A phenylalanine on a loop, with a serine and a glycine for neighbours, is the most distinctive residue of this site on a heme-binding protein from Actinomycetota. The binder is a 70-residue minibinder. Nothing here is measured: structures and binding effects alike are computed predictions.

Target: MENVVRVQHHVTYEAAAESLAAGIAKARELGVRAGIVVVDSFGEIVAAAKLDGANPKAWRGGLGKALFASGLGVPTEDFIEKRLKSDDVLYRALSSNPDTFIVPGGFPLRYDGKPVGGVGVSGGHYTDDSKVAKAVADRYAELVAEAGGG

Starting binder: MAVMIRKERAFFLIIVSDEGKVKVFYRPLDAEEGYFLDVTPDGELIDVEGVPEEDLEQIRRLLREFYRSQ

A model of the two together, with the target as the first chain:
Amino acid sequence: MENVVRVQHHVTYEAAAESLAAGIAKARELGVRAGIVVVDSFGEIVAAAKLDGANPKAWRGGLGKALFASGLGVPTEDFIEKRLKSDDVLYRALSSNPDTFIVPGGFPLRYDGKPVGGVGVSGGHYTDDSKVAKAVADRYAELVAEAGGG
Amino acid sequence: MAVMIRKERAFFLIIVSDEGKVKVFYRPLDAEEGYFLDVTPDGELIDVEGVPEEDLEQIRRLLREFYRSQ
Repeated sequence: MENVVRVQHHVTYEAAAESLAAGIAKARELGVRAGIVVVDSFGEIVAAAKLDGANPKAWRGGLGKALFASGLGVPTEDFIEKRLKSDDVLYRALSSNPDTFIVPGGFPLRYDGKPVGGVGVSGGHYTDDSKVAKAVADRYAELVAEAGGG
Repeated sequence: MAVMIRKERAFFLIIVSDEGKVKVFYRPLDAEEGYFLDVTPDGELIDVEGVPEEDLEQIRRLLREFYRSQ
């Protein structure tokens, strides 16, 4: 029998903000002037930061990567590597589309194995963007572990 | 060309190549993983073994909406 409700989890503001702070610290460590955007499972912004001196378009890039990471449920770089590089036709179709942000710098936020949001980082070299995004996702994973350990 | 559709229940991405190949990615928001399926030139999903029927119904509905918008 079907339940009369569905439960859907989303990253909280408090967890997003604390995770975002770890990303900001990482960006400063790397000398990266980035836009960092955290979204929930619906792709709605929960917390975001644009570091002083970041390219004005870092908001769009950060948001786009967050949306795709949250939606795909995997790091954007991993989707490229594991699903696209073996299919040159699809890879070309995606990489030529300016509205597609399946490029490095996006990570899902996970709770109980399921995506509950995503983070996107733009403004630096994409290797650095990925390190900053990973720092956000790693901090969120620590918060999840602390809550489950409690 | 790639088209992203976000809904309350799922994330849907449709990819159309220059050669006319169509592939769809669909992940229910309450699922750990999504499905990455090929679409025939006639608009039918293939290799759907293991995909729940309720998800296939949603994917087919989203595909019909996409083709109508073309």

That phenylalanine is the target's F42. The site also offers a hydrophobic helical surface (F68, L72, F79, L90, L94) with charged residues alongside (R83, D87, D88, R92), against which the binder lays its strands. Each variant is made from, and compared with, the best design so far, the parent.

## Variant 1: E8V and E19R

The binder's E8, on strand 1, grazes target Q8 and F42, while loop residue E19 lies against V89 and forms a salt bridge with R92. With both swaps, predicted binding is reduced. V8 makes a backbone hydrogen bond to target Q8, but R19 finds no steady partner, so the lost salt bridge may contribute.

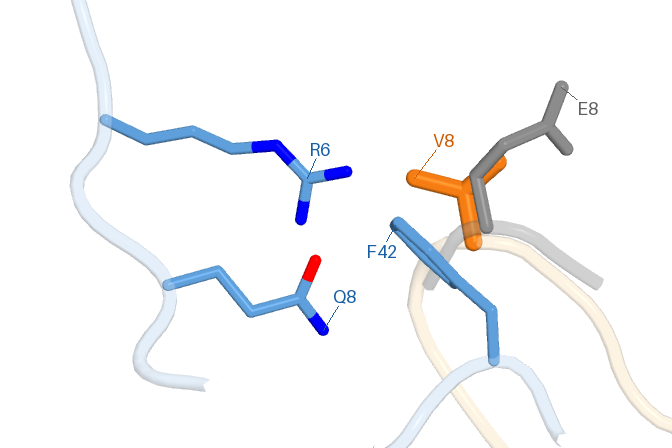
E8V with target R6, Q8 and F42, showing the old side chain in gray, the new in orange and the target in blue. Here and below, any dashes link polar atoms that lie close in one sampled model; the description keeps to bonds found in a majority of the models.

## Variant 2: F25A and F36M

On strand 3, binder F25 rests on target L72 and F79; on strand 4, F36 meets F79 and R83. The modelled interaction gets weaker. M36 keeps those partners and adds target L84, whereas A25 only brushes L72, making the missing ring at 25 the likelier cause.

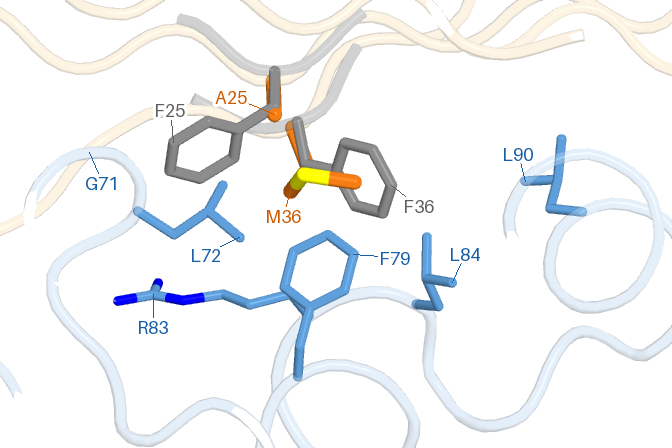
F25A and F36M among target L72, F79, R83 and L84.

## Variant 3: E32F and F36Q

The binder's loop residue E32 lies along target G113 and K114, and F36 contacts F79 and R83. The result is a large predicted loss. F32 retains the glutamate's neighbours, while Q36 keeps only R83. A polar amide may suit F79 poorly, though either swap could be responsible.

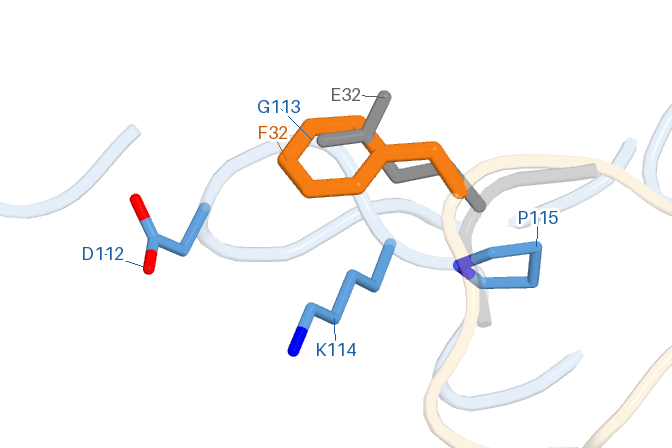
E32F beside target G113, K114 and P115.

## Variant 4: K21H and F25M

Both swaps fall on binder strand 3, where K21 pairs with target D87 and F25 covers L72 and F79. They are predicted to be strongly deleterious. The binder can no longer be placed reliably, so there are no trustworthy new contacts to explain why.

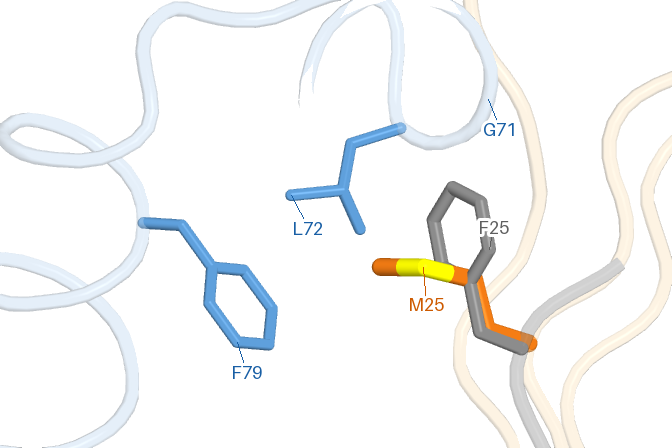
F25M with target G71, L72 and F79.

## Variant 5: M1F and L29Y

The binder's terminal M1 skims target A93 and N97, and loop residue L29 leans on F42. Predicted binding is essentially unchanged, and the parent stays. F1 just reaches target N97, while Y29 keeps F42 and adds Q8, suggesting room for a ring but little reward for one.

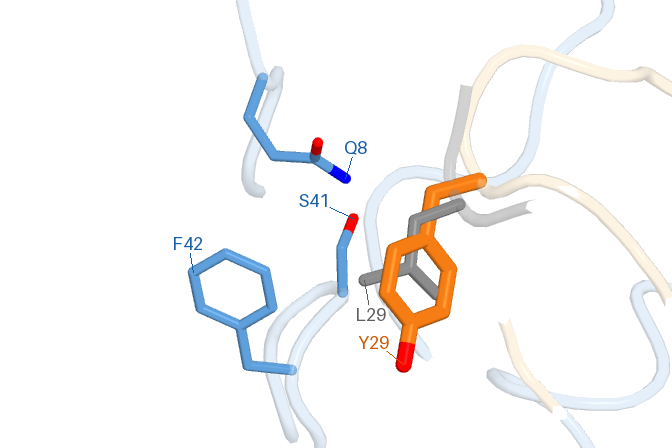
L29Y near target Q8, S41 and F42.

## Variant 6: I15V and A31G

Binder I15, on strand 2, sits against target L90 and L94; loop residue A31 lightly contacts K114 and P115. The modelled interaction gets much weaker. V15 loses L94, and the salt bridge to target D87 passes from binder K21 to K23. Thinner hydrophobic packing, a loop loosened by glycine, or both could account for it.

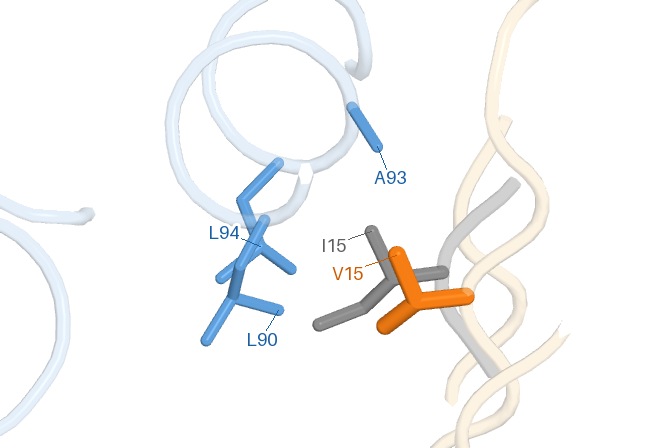
I15V facing target L90, A93 and L94.

## Variant 7: A10Q

A10 lies in a binder loop, without a consistent target partner. This swap is predicted to be beneficial and is carried forward. Q10 lies against target R6 and hydrogen bonds to it, plausibly because glutamine has the reach and polarity that alanine lacks.

The pose also shifts. Binder M1 now meets target R92 and V3 meets A93 and L94, while binder M4 leaves F68. The predicted gain may owe something to this rearrangement, which later variants start from.

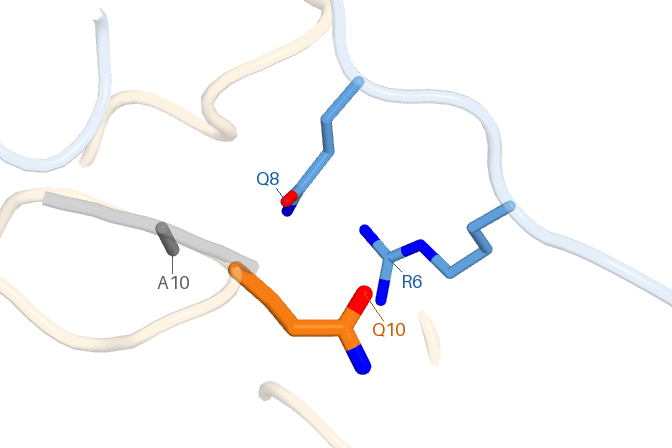
A10Q alongside target R6 and Q8.

## Variant 8: L29I and A31L

In the new parent, binder L29 still contacts target F42, and A31 grazes P115. Predicted binding is sharply reduced. I29 touches target Q8, S41 and F42, and L31 gains nothing. Binder R9 loses its backbone hydrogen bond to Q8, and Q10 its packing against target R6, so the reshaped loop perhaps disturbs its neighbours.

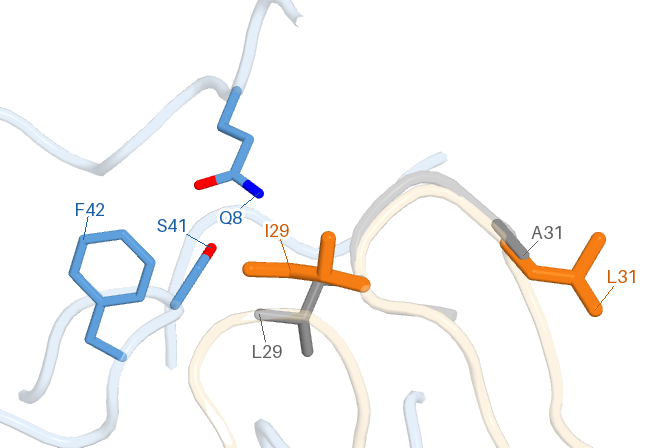
L29I and A31L with target Q8, S41 and F42.

## Variant 9: A2G

Binder A2, on strand 1, makes only glancing contact with target A93. The swap is predicted to be neutral and is not kept. G2 makes the same faint contact, so the methyl group apparently contributes little.

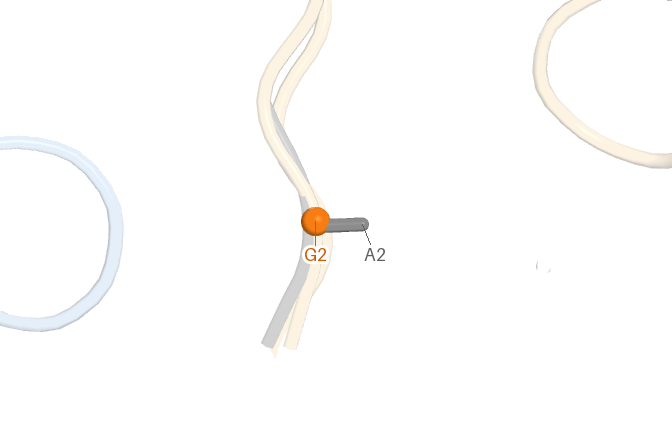
A2G, with no target residue near enough to draw.

## Variant 10: K7L and F36L

On strand 1, binder K7 hydrogen bonds to the backbone of target S41 and lies against F42; F36 now rests on R83 and L90. The modelled interaction gets stronger, and both swaps enter the parent. L7 gives up the hydrogen bond but keeps F42, which binder R9 also reaches, while L36 merely brushes R83, D87 and L90. An uncharged, hydrophobic neighbour may suit the F42 ring, although this pair alone cannot establish that.

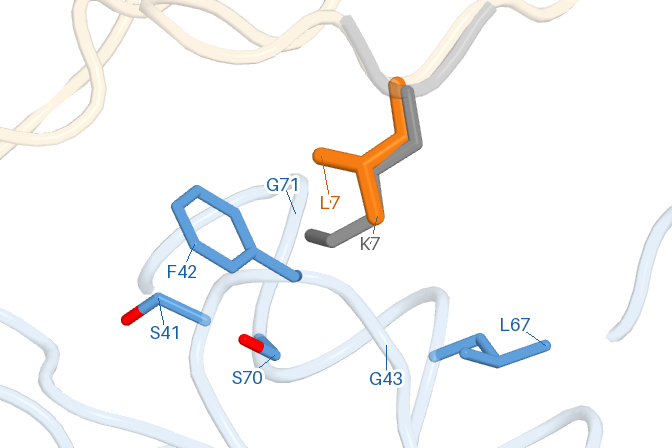
K7L beside target S41, F42 and G43.

## Variant 11: R27S and Y35W

Binder R27, on strand 3, hydrogen bonds to the backbone of target S70 and G71 and contacts G73 and P115. Y35, on strand 4, skims R83. A large predicted loss follows. S27 keeps only the bond to G71, W35 stays marginal, and binder L29 leaves F42. Serine is probably too short to span this helix end as arginine does.

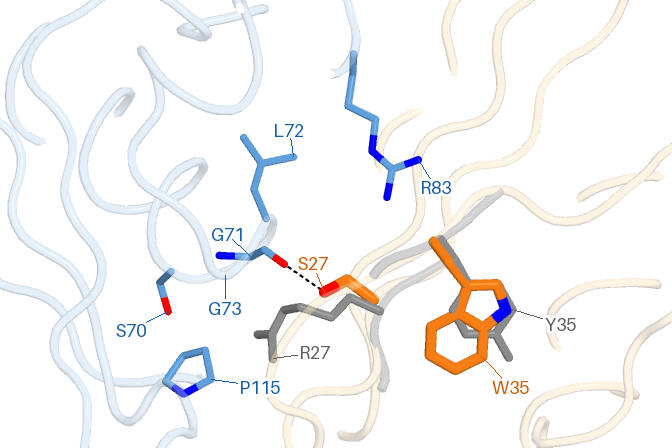
R27S and Y35W with target S70, G71, G73, R83 and P115.

## Variant 12: L36F

This swap restores the binder's phenylalanine where L36 lightly touches target R83, D87 and L90. Predicted binding is about the same, so the parent keeps leucine. F36 sits more fully against R83 and L90, to no evident advantage. That points to K7L as the source of the predicted gain in variant 10.

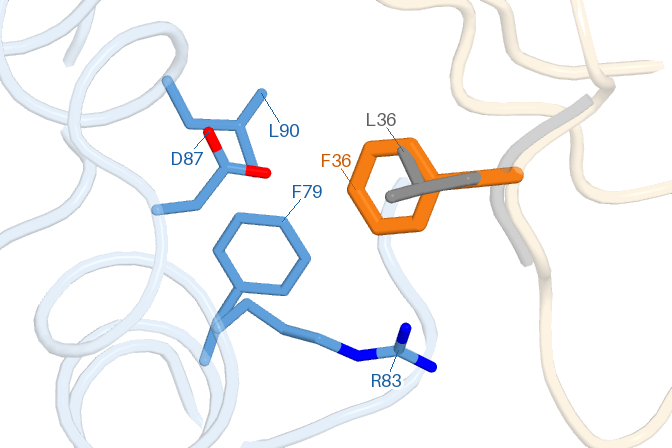
L36F among target F79, R83, D87 and L90.

## Variant 13: I14V and K23L

Binder I14, on strand 2, grazes target F68, L72 and L94. K23, on strand 3, contacts V89 and forms a salt bridge with D87. The pair is predicted to be highly deleterious. V14 retains just a trace of L94, and L23 moves to L90. Losing the lysine's charge is a plausible cause, even though binder K21 picks up a bridge to D87.

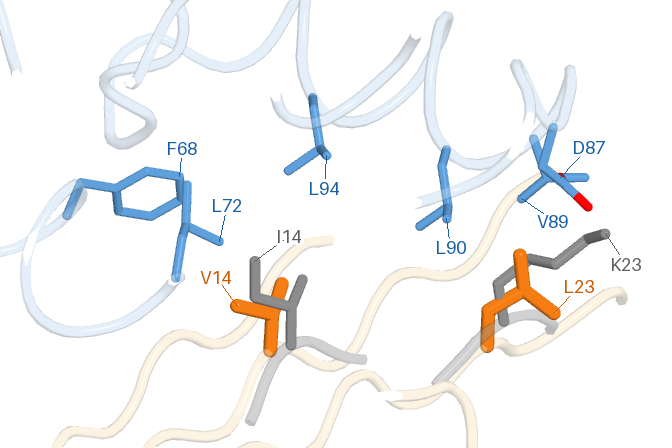
I14V and K23L with target F68, L72, D87, L90 and L94.

## Variant 14: K23D and F25T

The parent's K23 pairs with target D87, and its F25 lies over L72 and F79. Here the modelled interaction gets far weaker. D23 keeps V89 but puts a negative charge beside D87, while T25 has only fleeting contact with R83 and L90. Repulsion and lost hydrophobic cover probably both count.

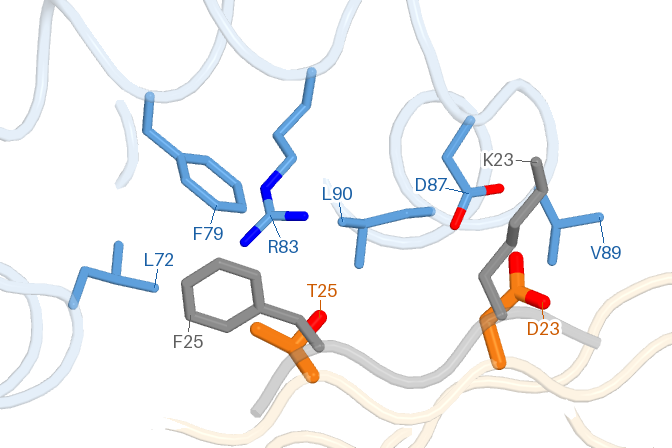
K23D and F25T near target L72, F79, D87 and V89.

## Variant 15: K23R and A31Q

Binder K23 touches target D87 and V89, and A31 sits at the fringe of K114 and P115. Predicted binding is greatly reduced. R23 preserves the salt bridge but trades V89 for L90, and Q31 hardly reaches P115. The pose shifts, taking binder M1 off R92 and V3 off A93 and N97. Keeping the charge is not sufficient here; either bulkier side chain might displace the binder.

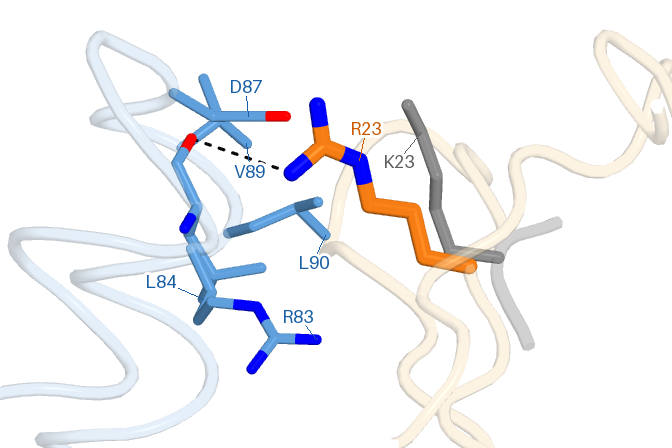
K23R beside target D87, V89 and L90.

## Variant 16: F12S

On strand 2, binder F12 lies across target F68, G71 and L72, the patch F11 occupies in the starting pose. This single swap brings a large predicted loss. S12 holds only G71, and the binder shifts. A broad ring seems well suited to lying over the glycine while reaching both hydrophobic neighbours, which a small polar group cannot do.

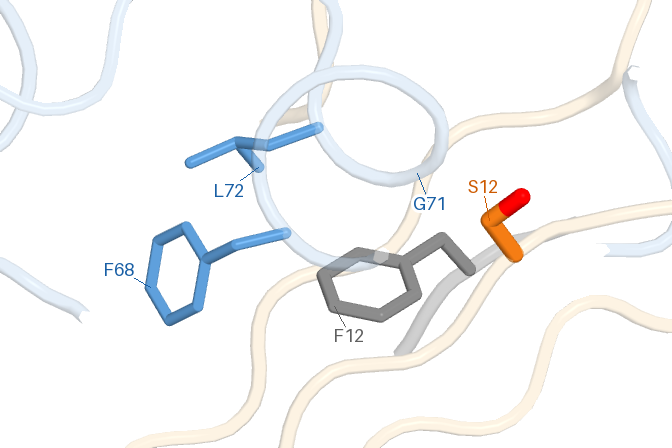
F12S against target F68, G71 and L72.

## Variant 17: F11Y and E19R

Neither binder F11, on strand 2, nor loop residue E19 has a lasting target contact in this parent. Predicted binding is improved, and both swaps are kept. Y11 remains unengaged, whereas R19 forms a salt bridge with target D88 and lies against R92 despite their like charges. The bridge is the likelier explanation, though it is not isolated. E19R also figures in the predicted loss of variant 1, but there it has a different pose and companion swap, and finds no partner.

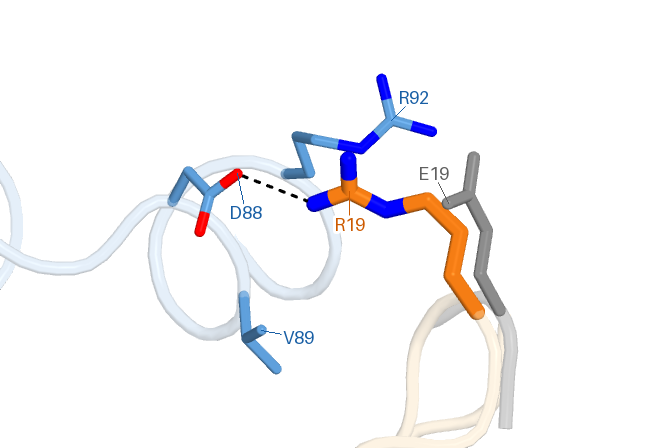
E19R with target D88, V89 and R92.

## What the target favors

Variant 17 is the best design overall. It carries K7L, A10Q, F11Y, E19R and F36L, with a confidently modelled interface and a large predicted gain over the start.

Final binder: MAVMIRLERQYFLIIVSDRGKVKVFYRPLDAEEGYLLDVTPDGELIDVEGVPEEDLEQIRRLLREFYRSQ

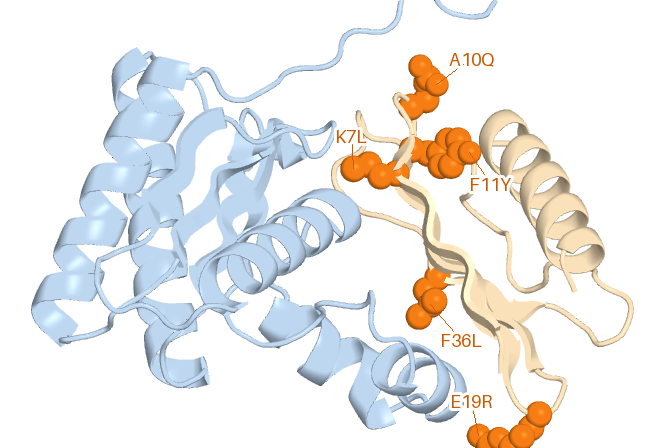
The final complex, with the target pale blue, the binder pale orange and the changed side chains as orange spheres.

The predictions favor aromatic rings on the target's hydrophobic helical surface: binder F12 over F68, G71 and L72, and F25 over L72 and F79. The case for F12 is direct, while that for F25 rests on paired swaps. Around target F42 they favor hydrophobic side chains, leucine at binder positions 7 and 29. Glutamine is preferred to alanine at 10, although its hydrogen bond to target R6 is not among the final contacts.

Long, positive side chains appear to suit the polar margins, again judging from paired swaps: binder R27 at the backbone of target S70 and G71, K23 at D87, and R19 at D88. Binder position 36 accepts leucine or phenylalanine. The predictions argue against shrinking the central rings, shortening R27, replacing K23 (especially with an acid, on chemical grounds), and possibly altering A31. They also suggest rechecking contacts whenever the pose moves, because different binder residues may then face the target.